Mutations in a nanobody modelled against a Dabb family protein

Target, a Dabb family protein from an Armatimonadota bacterium: MIIHTVYFWMADTATESDRDQTVADCRELLTQVPTVRSLHAGTPADTPPRDVVDGSFGVGLTVIFDDVAGAAVYDTHPKHLEFIERNKHAWAKVVVYDVAA

Starting nanobody (VHH): QVQLQESGGGLVQAGGSLRLSCTYSGQGYVIDRGGWFRQAPGKERETVATIEFFSPSTQYADAVKGRFTISRDNAKDTVYLEMNSLKPEDTAVYYCASRHYGSRSGDPSNWGQGTQVTVSS

Predicted structure:
Amino acid sequence: MIIHTVYFWMADTATESDRDQTVADCRELLTQVPTVRSLHAGTPADTPPRDVVDGSFGVGLTVIFDDVAGAAVYDTHPKHLEFIERNKHAWAKVVVYDVAA
Amino acid sequence: QVQLQESGGGLVQAGGSLRLSCTYSGQGYVIDRGGWFRQAPGKERETVATIEFFSPSTQYADAVKGRFTISRDNAKDTVYLEMNSLKPEDTAVYYCASRHYGSRSGDPSNWGQGTQVTVSS
Repeated sequence: MIIHTVYFWMADTATESDRDQTVADCRELLTQVPTVRSLHAGTPADTPPRDVVDGSFGVGLTVIFDDVAGAAVYDTHPKHLEFIERNKHAWAKVVVYDVAA
Repeated sequence: QVQLQESGGGLVQAGGSLRLSCTYSGQGYVIDRGGWFRQAPGKERETVATIEFFSPSTQYADAVKGRFTISRDNAKDTVYLEMNSLKPEDTAVYYCASRHYGSRSGDPSNWGQGTQVTVSS
């Protein structure tokens, strides 16, 4: 199992509508990739702040694949590229964590 | 396929400034890194500066640190090279280059045609 977790930091010029569009497109475009087993997207949770909690991101995304081959299909899939193209204007920084489980 | 359009080259006196621009276009592509490279007569092409499109990371050749600044505008698909305190040694053809998202190579995927920068003493 591959747990693919992504955090997006919004550009200074990005609006709340831009952030919400990134979340919506995660749910609408990325779920069309056939190797996606599950997907969850949202904004920073209203949990208590702590030194180890980095709440500075704008959008969080977690995608589950069966294996590395499924993640590779997703990475270059037309729907994934469409997602990036529609939303990249709103992003200042993207960080990815891939976990083997 | 990606098309790269360069602008801003020319002739400038030593100590002067130029700003190069490179606009990326094409269907079915995503760029994750842009860069500027240069080739002086009789020399091999060298990296001048690179910039990540999805992080704040930049890299500069030692010879241009503190004088050149690379920046990007993801909304315009454009990379800029601000060149200040120009020296005759900066005279070269400057090439814009890009790397496709998902490339496993550090090497550029696409190249512009080049723009001449000439610094007179």

Residues are numbered sequentially along each chain, not by an antibody scheme. The site spans a helical surface of the target, including D75, H80, L81, I84, E85 and K88, and continues through loop residue W91 into a strand bearing A92, K93 and V94. All structures and outcomes here are computed predictions, and none has been checked by experiment.

In the starting model, binder V30 (CDR1) rests on target L81 and I84. In CDR2, binder F54 packs against target I84, W91 and V94, and P56 meets target K93. Binder Y101 (CDR3) hydrogen-bonds to target D75 and lies against D75, H80 and I84. From the framework, R72 hydrogen-bonds to the backbone of target A92, and D77 forms a salt bridge with target K88 while sitting near the like-charged E85. Each mutant is made from the working design, the best nanobody up to that point.

Mutation of F to I at position 53 is computed to be favorable. Neither side chain at this CDR2 position touches the target steadily, although binder N74 gains a contact with target K88. The benefit may be indirect, perhaps through the loop's conformation. I53 enters the working design.

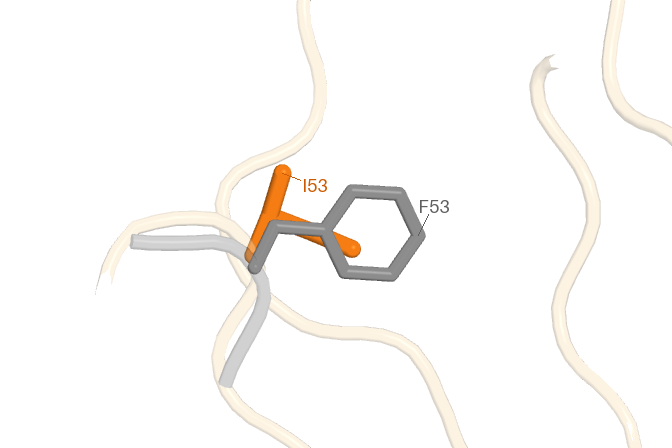
F to I at position 53, with the old side chain gray and the new orange; target residues, blue in close-ups, are too distant to be drawn here. Each close-up shows one of several predicted models, with close polar atoms joined by dashes; the description keeps to bonds found in a majority of the models.

A mutant combining G to E at position 28, V to F at position 30 and S to T at position 55 is expected to be a much weaker binder. In the working design, V30 contacts target L81, I84 and E85, while G28 and S55 only graze the surface. The mutant cannot be placed reliably on the target. A bulky ring at position 30 may crowd the helix, but the three effects are not separable.

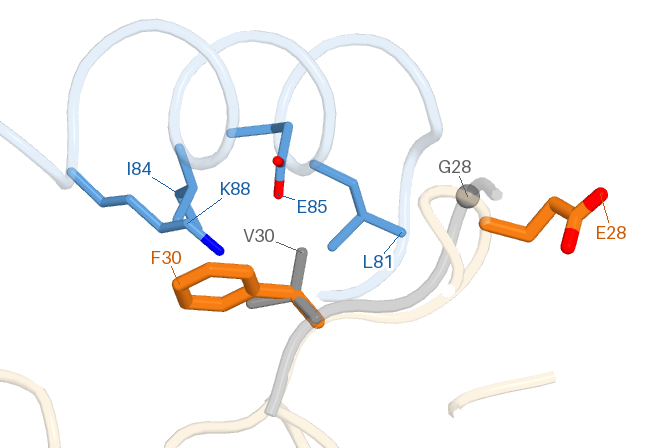
V to F at position 30 and G to E at position 28, with target L81, I84, E85 and K88.

With Y to K at position 29, F to E at position 54 and P to Q at position 56, predicted binding is greatly reduced. No dependable binding mode emerges. Putting a carboxylate where F54 meets hydrophobic target residues is a plausible cause, although the mutant also alters P56, which rests on target K93, and Y29, which skims target E85.

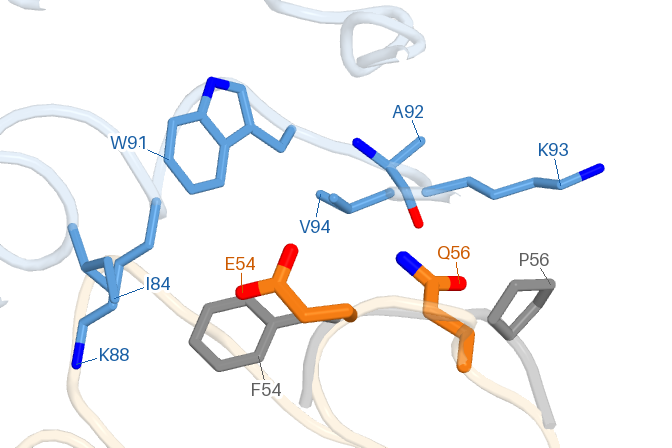
F to E at position 54 and P to Q at position 56, overlaid on the working design's pose, with target I84, W91, K93 and V94.

On its own, F to W at position 54 is predicted to be strongly deleterious. F54 lies against target I84, W91 and V94 and shares a backbone hydrogen bond with V94, whereas the mutant's placement is uncertain. Aromatic character is apparently not enough, and the larger indole may not fit.

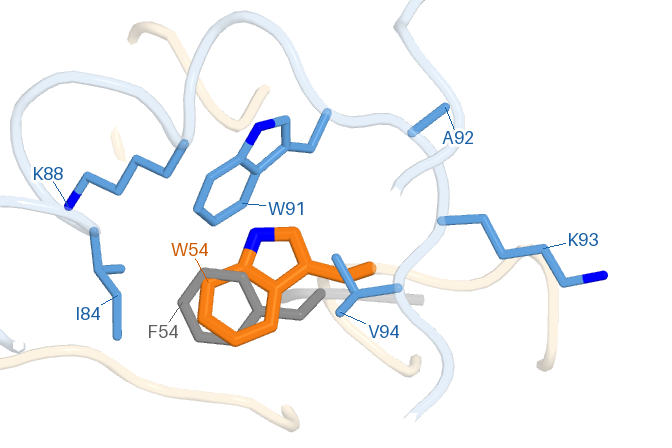
F to W at position 54, with target I84, K88, W91 and V94.

Together, V to I at position 30, I to A at position 31 and P to A at position 56 greatly improve predicted binding. I30 keeps the contacts with target L81 and I84 but not the one with E85. Position 31 has no stable contact before or after, and A56 only brushes target A92, where proline leaned on K93. Binder N74 leaves target K88, and binder D77 is no longer close to target E85. Better hydrophobic fit and less charge repulsion could both contribute, but no single mutation can be credited. All three are carried forward.

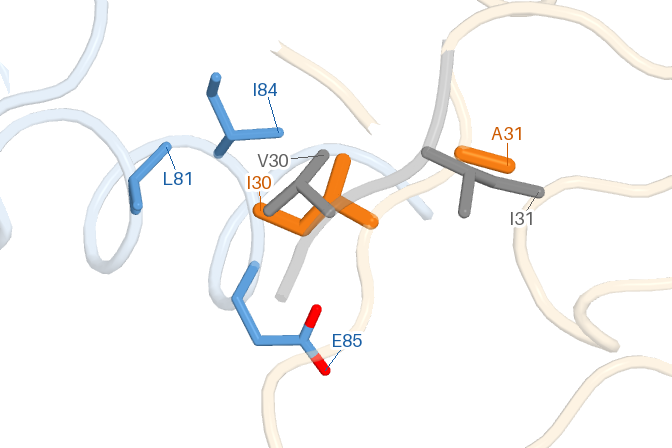
V to I at position 30 and I to A at position 31, with target L81, I84 and E85.

Changing I to Y at position 30 is computed to be highly unfavorable. Isoleucine's packing against target L81 and I84 gives way to a poorly defined complex. This aliphatic patch may have no room for a long, rigid phenol.

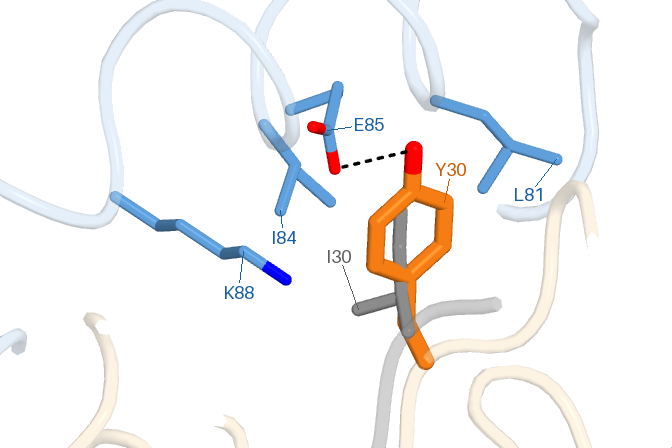
I to Y at position 30, with target L81, I84, E85 and K88.

For Y to N at position 101, predicted binding is sharply reduced. Y101 hydrogen-bonds to target D75 and covers D75, L81 and I84, while the mutant finds no convincing orientation. Asparagine can donate hydrogen bonds but is probably too small and polar to replace the ring.

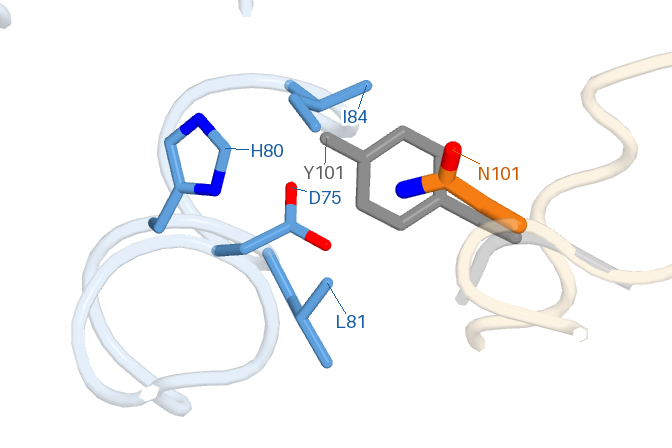
Y to N at position 101, overlaid on the working design's pose, with target D75, H80, L81 and I84.

The mutant with I to F at position 30 is expected to be a far weaker binder. F30 still touches target L81 and I84, so the contacts alone do not explain the loss. Taken with the tyrosine result, it suggests that this patch suits a branched aliphatic side chain better than a flat ring.

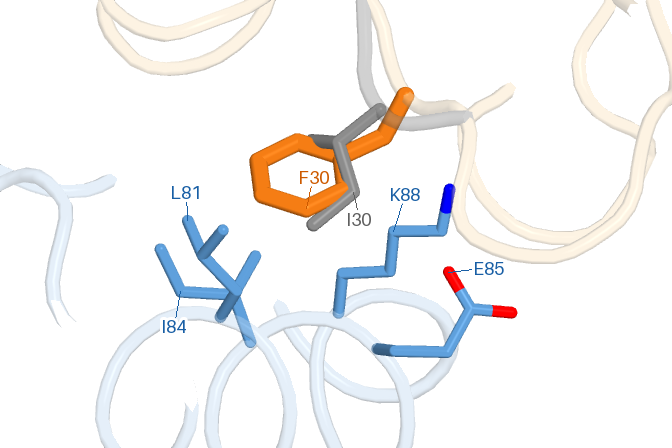
I to F at position 30, with target L81, I84, E85 and K88.

Pairing I to V at position 30 with S to W at position 55 is predicted to be very deleterious. Beforehand, I30 sits on target L81 and I84, and S55 lightly touches target K93 and V94; afterwards, no reliable complex is modelled. Valine was compatible with an interface in earlier designs, which casts suspicion on tryptophan's bulk beside the strand, though that mutation is not isolated.

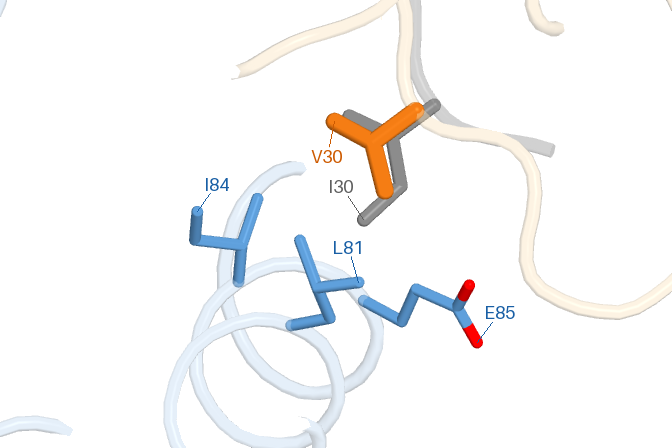
I to V at position 30, with target L81, I84 and E85.

The combination of A to M at position 56 and Y to H at position 101 is computed to be strongly unfavorable. M56 makes only glancing contact with target A92 and K93. H101 hydrogen-bonds to both the side chain and backbone of target D75 and still meets I84, but no longer packs against D75 or L81. Hydrogen bonding may not make up for the smaller ring, although methionine could share responsibility.

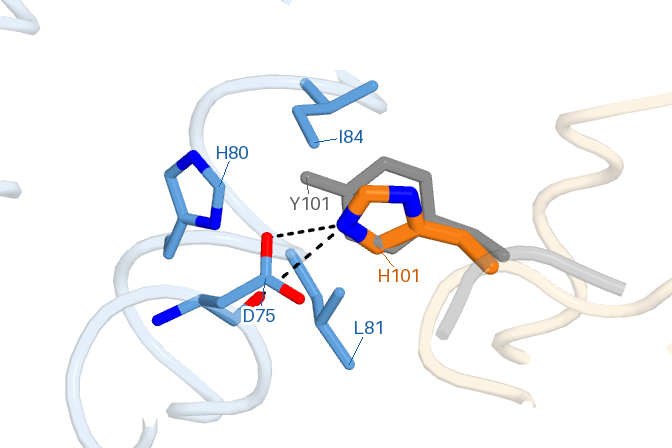
Y to H at position 101, with target D75, H80, L81 and I84.

With Y to W at position 101, predicted binding is essentially unchanged. Tryptophan preserves the packing against target D75, L81 and I84 and hydrogen-bonds to the D75 backbone. A large aromatic ring with a donor group seems to suffice. The working design keeps Y101.

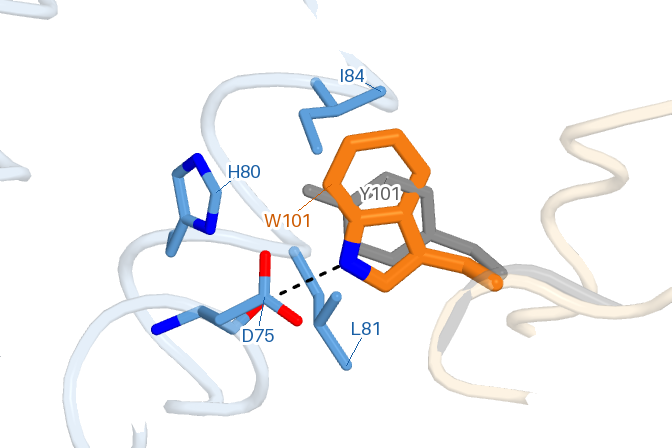
Y to W at position 101, with target D75, H80, L81 and I84.

Introducing F to I at position 54, S to P at position 55 and Y to T at position 101 is expected to give a much weaker binder. Its position on the target is unresolved. Both aromatic rings that contact target I84 are gone, and proline may distort the backbone beside the hydrogen bond to target V94. Any of these could matter.

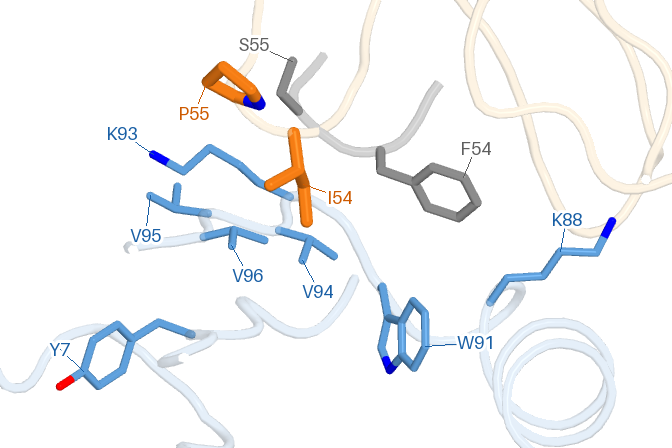
F to I at position 54 and S to P at position 55, overlaid on the working design's pose, with target residues including Y7, W91, K93 and V94.

Mutating S to A at position 55 along with D to E at position 107 is predicted to be beneficial. A55 grazes target K93 and V94 just as serine does, and position 107 in CDR3 has no persistent target contact in either form. The contacts do not account for the gain. Both mutations join the working design.

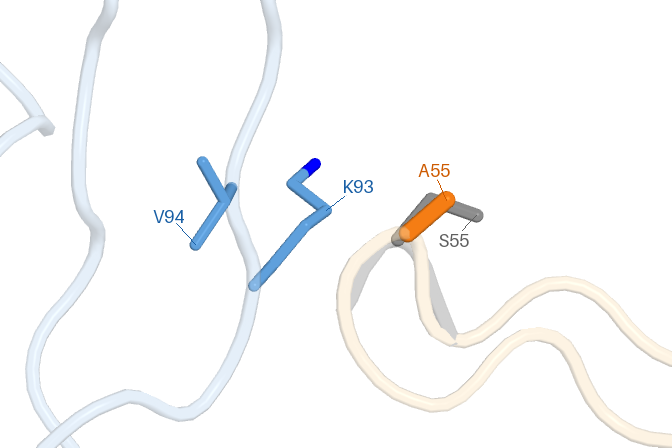
S to A at position 55, with target K93 and V94.

When I to V at position 30 accompanies P to L at position 108, predicted binding is reduced. V30 touches target E85 in place of L81 and I84, and neither residue at CDR3 position 108 engages the target steadily. Binder N74 gains packing and a hydrogen bond to the backbone at target K88. The lost hydrophobic contacts are a likely cost, but an effect of removing the proline cannot be excluded.

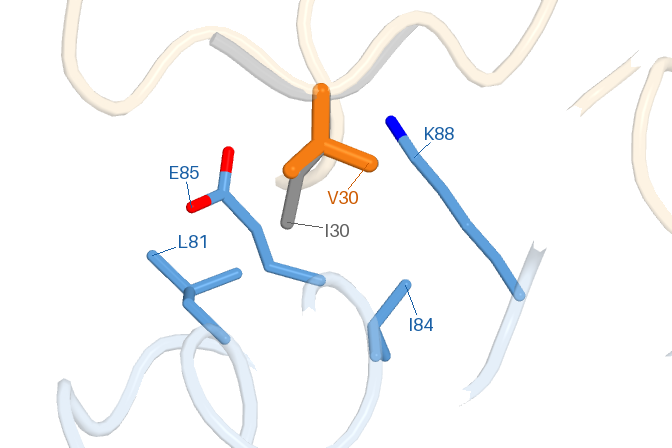
I to V at position 30, with target L81, I84, E85 and K88.

The single mutation F to H at position 54 is computed to be highly unfavorable. The model no longer settles on a binding geometry. Imidazole is smaller and more polar than the phenyl ring, and presumably a poor match for target I84, W91 and V94.

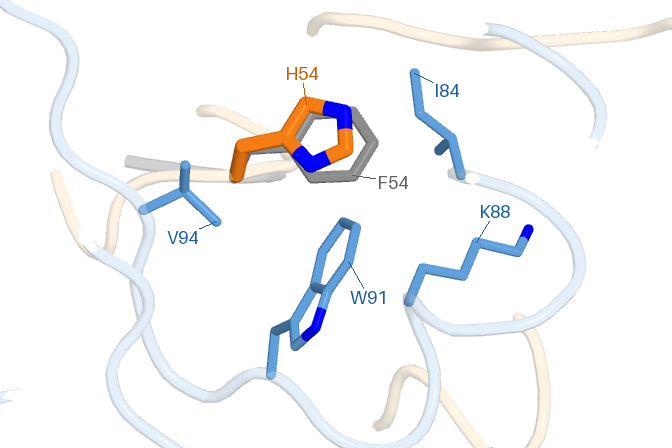
F to H at position 54, overlaid on the working design's pose, with target I84, K88, W91 and V94.

Changing G to P at position 106 is predicted to be neutral. This CDR3 position makes no lasting target contact with either residue, which may be why a more constrained backbone is tolerated. The working design retains glycine.

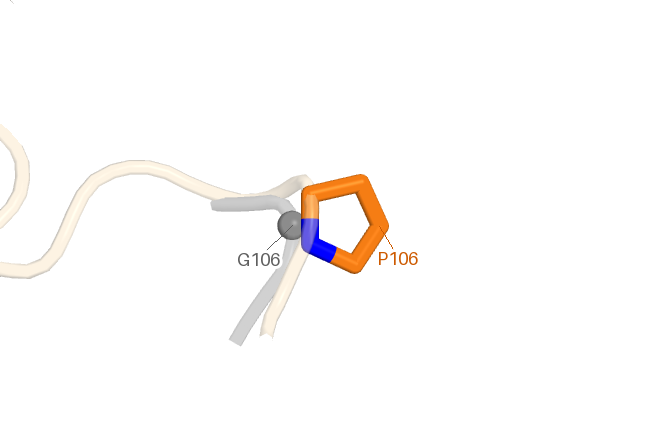
G to P at position 106, with no target residue near enough to be drawn.

With F to I at position 54 as its only mutation, the nanobody is expected to be a far weaker binder. No well-defined interface replaces phenylalanine's contacts with target I84, W91 and V94. Hydrophobicity alone appears insufficient, and branching close to the backbone may give an unsuitable shape.

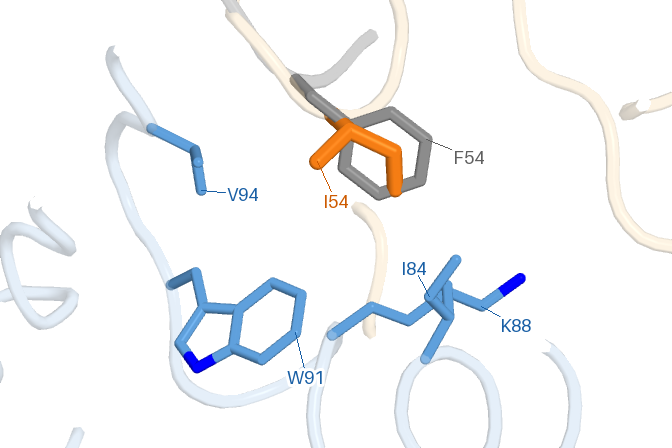
F to I at position 54, with target I84, K88, W91 and V94.

Mutation of F to L at position 54 is computed to be unfavorable, though less so than isoleucine. L54 keeps the packing against target W91 and V94 and the backbone hydrogen bond to V94, but loses I84. Binder N74 again picks up contact with target K88, including a hydrogen bond to its backbone. Leucine seems to fill only part of the space that the phenyl ring spans, and F54 stays.

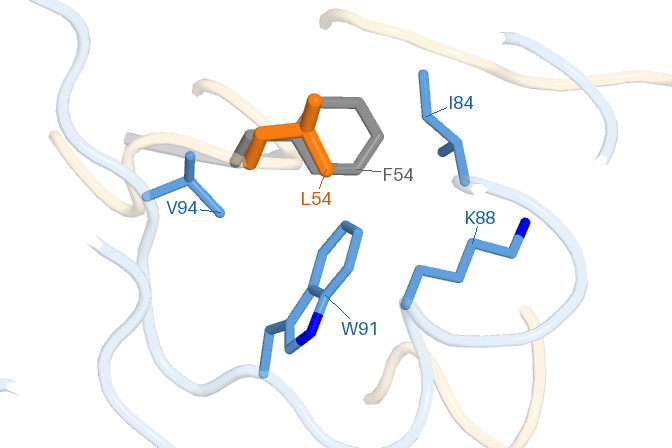
F to L at position 54, with target I84, K88, W91 and V94.

The best design overall differs from the start by I30, A31, I53, A55, A56 and E107. Its interface is modelled with confidence, and its predicted binding is greatly improved.

Final nanobody: QVQLQESGGGLVQAGGSLRLSCTYSGQGYIADRGGWFRQAPGKERETVATIEIFAASTQYADAVKGRFTISRDNAKDTVYLEMNSLKPEDTAVYYCASRHYGSRSGEPSNWGQGTQVTVSS

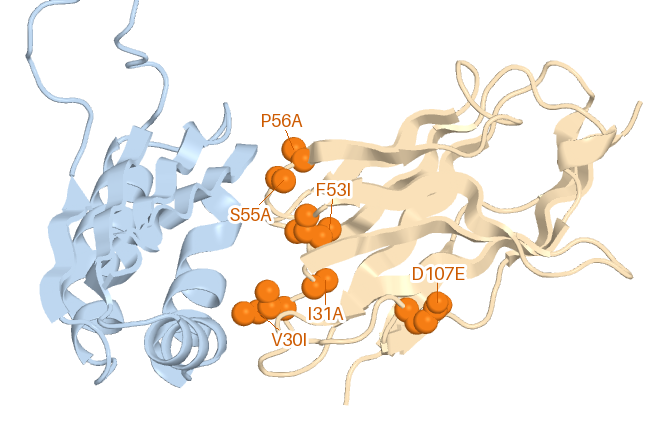
The final complex, with the target pale blue, the binder pale orange and side chains that differ from the start as orange spheres.

For this target, the predictions favor three binder side chains gathered around target I84. Position 54 does best with phenylalanine, which reaches target I84, W91 and V94 while its backbone pairs with V94. Position 30 favors isoleucine against target L81 and I84. Position 101 favors a large aromatic donor, tyrosine or tryptophan, that covers the helical surface and hydrogen-bonds to target D75. Around them, binder R72 bonds to the backbone of target A92, binder D77 pairs with target K88, and binder A75 rests on target H89, although none of these framework positions is varied.

The predictions disfavor aromatic rings at position 30, small polar residues at position 101, and larger, more polar or aliphatic replacements at position 54, of which leucine costs least. Alanine is compatible with positions 55 and 56 beside the target strand, but the evidence there comes only from combined mutations.